The target is a type II toxin-antitoxin system HicA family toxin from Bacillota.

Target sequence: MTPKAMVRLLENNGFFIVDQRGSHCKLKNPFTGRQTIVPMQNRDLACGTERVILKQAGIKQVKEKGKTLC

Starting antibody Fv, with heavy (HC) and light (LC) chains each numbered sequentially: VH: QVQLQQPGAELVKPGASVRLSCKASGYTFTSKVMYWVRQRPGQGLQSIGGIMVLTEEKNFNERFKTKATLTVDKSSSIAYLQLNSLTSEDSAVYYCTRLVISSDSLWLDYWGQGTLVTVSA VL: DIQMTQTTSSLSASLGDRVTISCRASQDISNKINWYQQKPDGTVKLLIYYASKLQSGVSSRFSGSGSGTDYSLTIKNLEQEDIATYFCQQDKTVNLTFGGGTKLEIK

All structures and mutation effects described here come from computation, not from experiment.

## Candidate 1: LC Thr93

LC Thr93→Ser, in CDR-L3, gives a binder predicted to be on par with the starting design, our initial reference. Neither residue holds a steady contact with the target, so the lost methyl group probably matters little. The reference is unchanged.

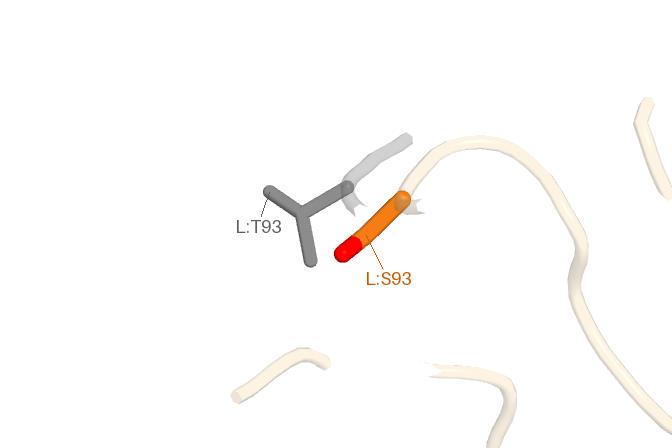
LC Thr93→Ser, with the old side chain gray and the new one orange; target residues, blue in close-ups, are too distant to appear here. Here and below, any dashes link polar atoms that lie close in one sampled model; the description keeps to bonds found in a majority of the models.

## Candidate 2: HC Asn59 and Ser103

If HC Asn59→Asp in CDR-H2 and HC Ser103→Lys in CDR-H3 are made, the candidate is expected to match the reference. Asp59 still lies against target Phe31 but lacks asparagine's hydrogen bond to its backbone. Lys103, like serine, rests on target Phe16. The preserved packing may explain the tie, and neither mutation is kept.

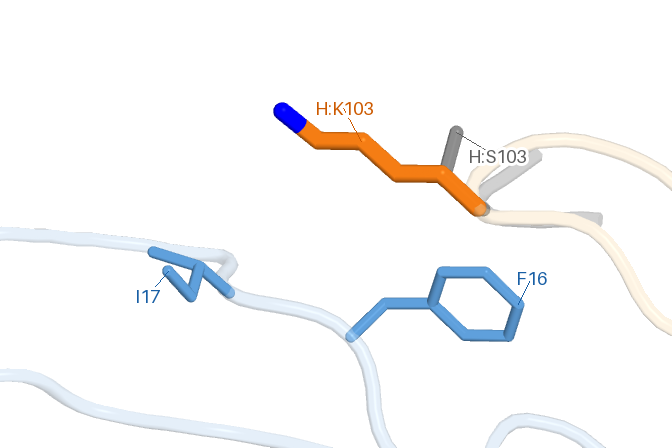
HC Ser103→Lys beside target Phe16 and Ile17.

## Candidate 3: HC Leu99 and Ser102

With HC Leu99→Asp and HC Ser102→His in CDR-H3, predicted binding appears greatly diminished. In the reference, Leu99 meets target Phe31, while Ser102 only grazes target Phe16 and Pro30. The candidate cannot be placed reliably on the target and is discarded. A carboxylate beside a nonpolar ring is a plausible cause, though the histidine may contribute.

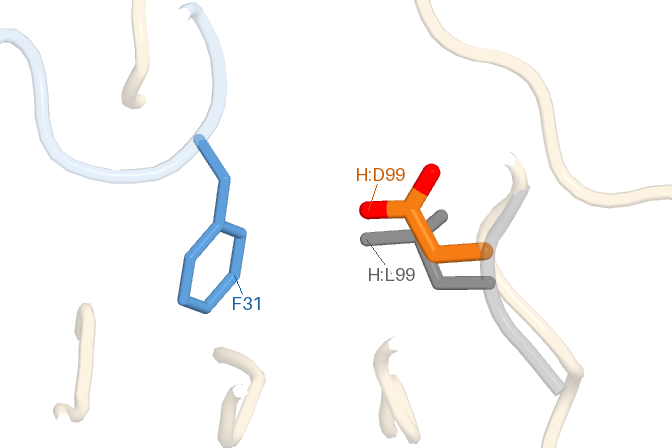
HC Leu99→Asp with target Phe31.

## Candidate 4: HC Met52 and Ile101

HC Met52→Leu in CDR-H2 and HC Ile101→Asp in CDR-H3 give a binder predicted to be far poorer than the reference. Met52 originally contacts target Phe31, and Ile101 spans target Phe16, Pro30 and Phe31. No dependable complex emerges after the change. Burying aspartate against this hydrophobic patch would probably be costly, but its effect is not isolated. Both mutations are dropped.

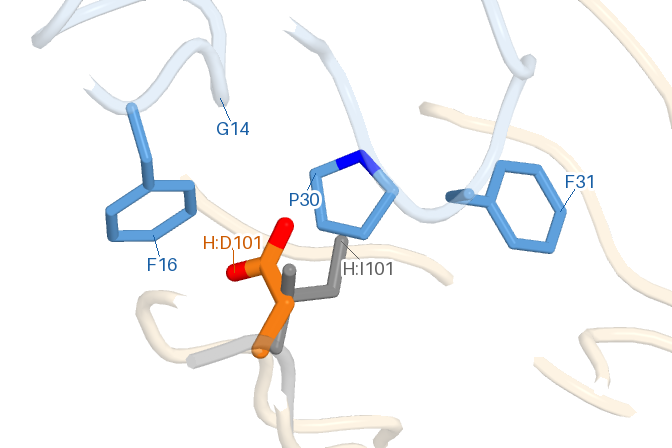
HC Ile101→Asp with target Gly14, Phe16, Pro30 and Phe31.

## Candidate 5: HC Thr55 and Ile101

If HC Thr55→Asn in CDR-H2 and HC Ile101→Val go ahead, the reference is predicted to be outperformed. HC residue 55 stays peripheral, brushing target Gly58 instead of Asn13. Valine remains nonpolar and β-branched, but keeps only target Pro30 among isoleucine's partners. These contacts do not explain the gain. The candidate becomes the reference, with both mutations.

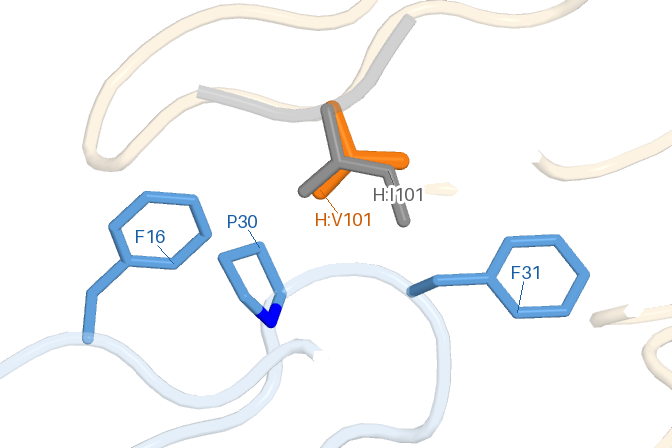
HC Ile101→Val near target Phe16, Pro30 and Phe31.

## Candidate 6: HC Val33

In the presence of HC Val33→Pro, in CDR-H1, modelled binding appears diminished. Both side chains sit against target Phe31, so the cause may lie in the backbone: proline restricts its geometry and removes an amide hydrogen. Valine stays.

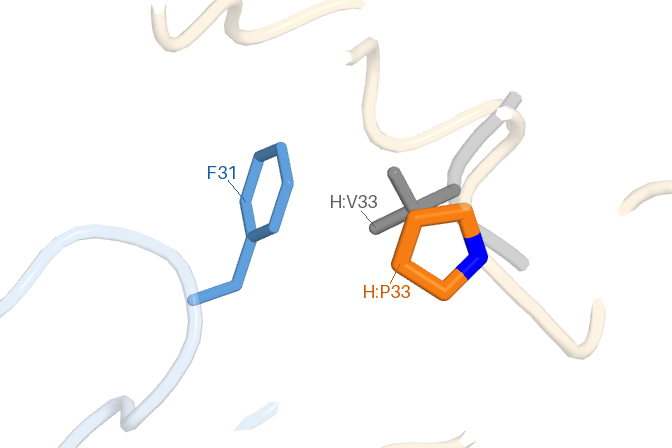
HC Val33→Pro beside target Phe31.

## Candidate 7: HC Val33 and Ser103

HC Val33→Pro together with HC Ser103→Ala yields a poorer predicted binder than the reference. The two positions retain their respective contacts with target Phe31 and Phe16, but LC Val94 loses touch with target Phe31. Proline alone is unfavorable, and alanine evidently fails to rescue it. Neither is retained.

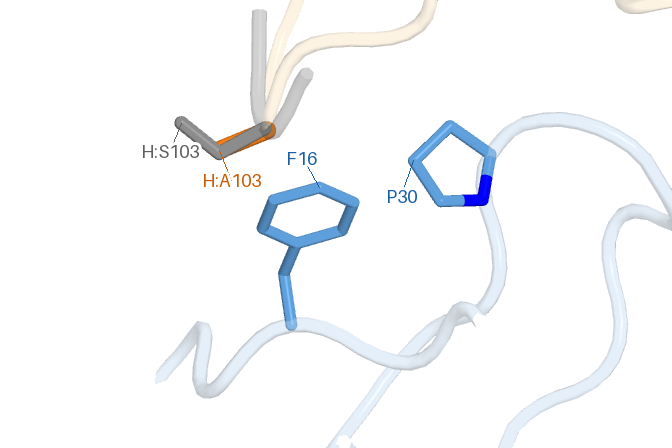
HC Ser103→Ala near target Phe16 and Pro30.

## Candidate 8: HC Lys32

If HC Lys32→His is made in CDR-H1, the candidate is expected to bind better than the reference. Lysine has no persistent target contact, and histidine only skims target Phe16. So light a touch hardly explains the result; a shorter, mostly neutral side chain may better suit the loop or the nearby nonpolar surface. This candidate is the new reference.

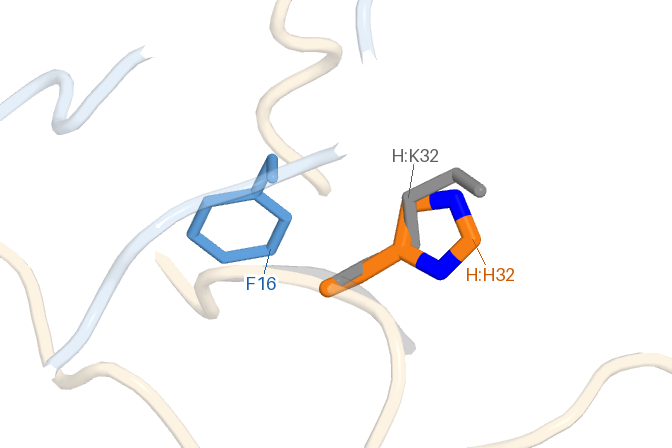
HC Lys32→His near target Phe16, with the old binder superimposed on the new pose.

## Candidate 9: HC Met52 and LC Lys53

With HC Met52→Ile and, in CDR-L2, LC Lys53→Ser, computed binding appears enhanced. By now Met52 reaches target Gly14, Phe16, Pro30 and Phe31, and isoleucine preserves all these contacts. HC Glu57 gains a hydrogen bond to target Asn29, while LC residue 53 has no stable target contact in either form. The less flexible isoleucine may fit the patch at a lower entropic cost, although neither mutation is tested alone. Both enter the reference.

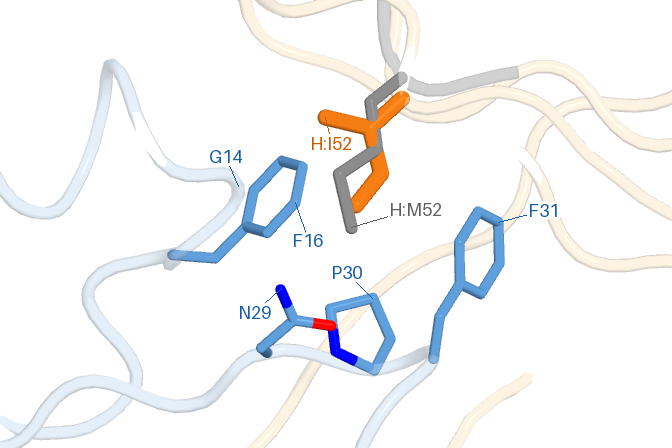
HC Met52→Ile with target Gly14, Phe16, Asn29, Pro30 and Phe31.

## Candidate 10: HC Gly50 and Ser103

HC Gly50→Thr in CDR-H2 and HC Ser103→Ile produce a binder predicted to be weaker than the reference. Threonine presses on target Phe31, which glycine scarcely reaches. Ile103 keeps serine's current partner, target Val18, and adds contact with target Asp19 and a backbone hydrogen bond to target Lys28. HC Asn55 also gains a hydrogen bond to the backbone of target Asn12.

However, HC Ile52 loses target Gly14 and Pro30, and HC Glu57 loses its bond to target Asn29. The added bulk may displace contacts worth more than those it creates. The reference stands.

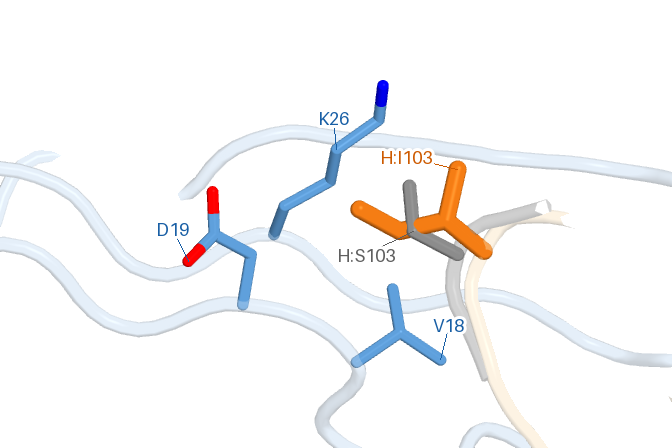
HC Ser103→Ile near target Val18, Asp19 and Lys26.

## Candidate 11: HC Ile52 and Leu54

If HC Ile52→Gln and HC Leu54→Val go ahead in CDR-H2, the reference is expected to remain the better binder. Glutamine forms hydrogen bonds to target Asn29 and the target Gly14 backbone, but gives up target Phe16 and Pro30. The shorter Val54 only brushes target Glu11 and Asn12, where leucine packs. HC Glu57 also loses target Asn29 and Phe31. The new polar bonds apparently do not repay these losses, and the pair is rejected.

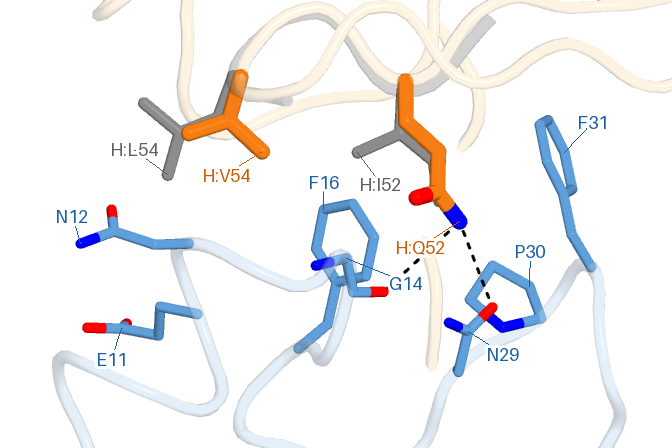
HC Ile52→Gln and HC Leu54→Val with target Glu11, Asn12, Gly14, Phe16, Asn29, Pro30 and Phe31.

## Candidate 12: HC Ser103

In the presence of HC Ser103→Pro, predicted binding falls sharply. The binder shifts, and the new residue meets target Phe16 instead of Val18. HC Tyr35 gains target Phe31, and HC Glu57 gains target Thr32 and a salt bridge to target Arg34. Yet HC Val33 and HC Ile52 both lose target Phe16, and the latter also loses target Gly14. Proline probably reshapes CDR-H3 enough to unsettle the neighboring loops' contacts. Serine is kept.

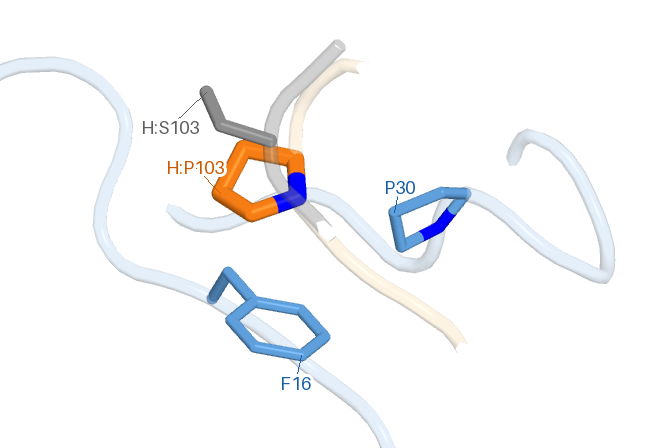
HC Ser103→Pro near target Phe16 and Pro30, with the old binder superimposed on the new pose.

## Candidate 13: HC Ser31 and Leu106

HC Ser31→Leu in CDR-H1 and HC Leu106→Val in CDR-H3 give a much poorer predicted binder. In the reference, Ser31 lightly touches target Phe16 and Leu106 rests on target Pro30. The candidate's placement is too uncertain to assign contacts. Crowding at the first position or lost reach at the second could be responsible, and both mutations are set aside.

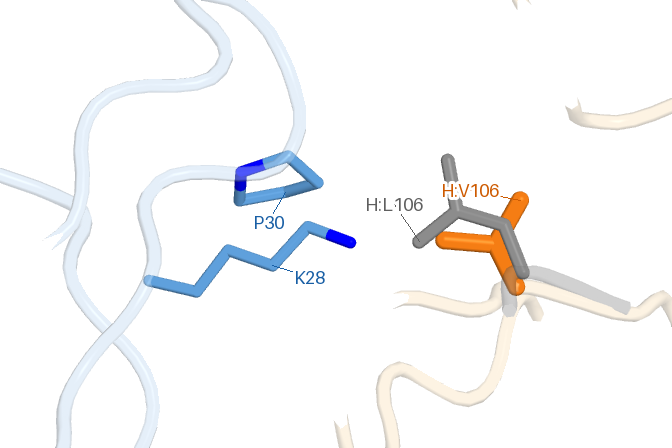
HC Leu106→Val near target Lys28 and Pro30, with the candidate superimposed on the earlier design's pose.

## Candidate 14: HC Glu57 and Val101

If HC Glu57→Tyr in CDR-H2 and HC Val101→Ser are made, the reference is predicted to bind far better. Tyrosine forfeits the hydrogen bond to target Asn29 and most of the contact with target Phe31. Val101 now covers target Phe16, Lys28 and Pro30, whereas the small, polar serine merely grazes target Val18 and Lys28. HC Ser103 loses target Val18 as well. Loosening two loops at once probably explains the large drop. The reference is retained.

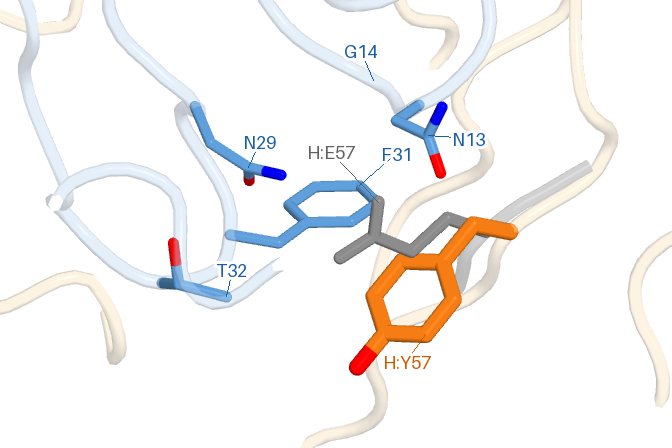
HC Glu57→Tyr with target Asn13, Gly14, Asn29, Phe31 and Thr32.

## Candidate 15: HC Glu57 and Val101

With HC Glu57→Asn and HC Val101→Phe, modelled binding appears reduced. The shorter asparagine misses the bond to target Asn29 and only skims target Asn13 and Phe31. Phenylalanine keeps valine's partners and adds target Val18, while HC Asp104 gains a salt bridge to target Lys28. However, HC Ser102 loses its backbone hydrogen bond to that lysine, HC Ser103 loses target Val18, and HC Leu106 loses target Pro30. The ring may crowd its own loop, though either mutation could cause the decline. Neither is adopted.

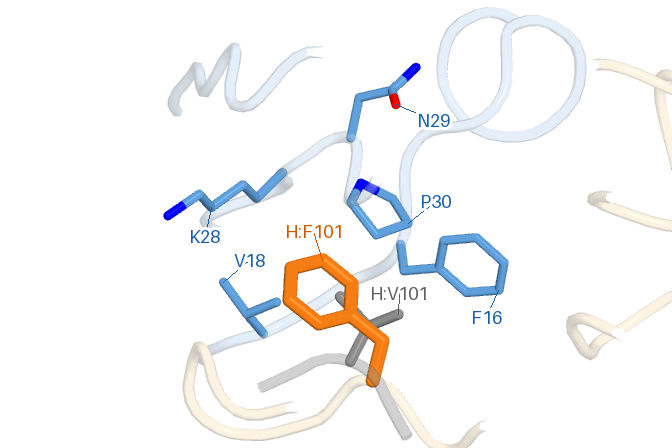
HC Val101→Phe with target Phe16, Val18, Lys28, Asn29 and Pro30.

## The resulting design

The best design is candidate 9, which is predicted to bind far better than the start. It carries HC Lys32→His, HC Met52→Ile, HC Thr55→Asn, HC Ile101→Val and LC Lys53→Ser.

Final sequence: VH: QVQLQQPGAELVKPGASVRLSCKASGYTFTSHVMYWVRQRPGQGLQSIGGIIVLNEEKNFNERFKTKATLTVDKSSSIAYLQLNSLTSEDSAVYYCTRLVVSSDSLWLDYWGQGTLVTVSA VL: DIQMTQTTSSLSASLGDRVTISCRASQDISNKINWYQQKPDGTVKLLIYYASSLQSGVSSRFSGSGSGTDYSLTIKNLEQEDIATYFCQQDKTVNLTFGGGTKLEIK

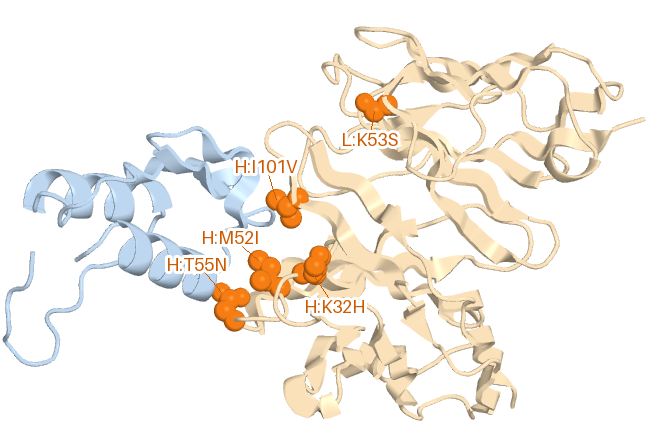
The final complex, with the target pale blue, the binder pale orange and side chains that differ from the start as orange spheres.

The predictions favor a binder that covers target Phe16, Pro30 and Phe31 with moderately sized aliphatic side chains: HC Val33, Ile52, Val101 and Leu106, assisted by LC Val94. Around this core, HC Asn59 adjoins target Phe31, HC Leu54 meets target Glu11 and Asn12, and a small HC Ser103 meets target Val18. The favored hydrogen bonds join HC Glu57 to target Asn29 and, through backbone, HC Ser102 to target Lys28. Histidine is preferred to lysine at HC 32.

The predictions argue against proline at HC 33 or 103. Less certainly, because the mutations come in pairs, they disfavor polar or charged residues at HC 52, 99 and 101, extra bulk at HC 31, 50 and 101, shorter side chains at HC 54 and 106, and replacement of HC Glu57. Overall, they favor preserving the hydrophobic core over adding hydrogen bonds or salt bridges at its expense.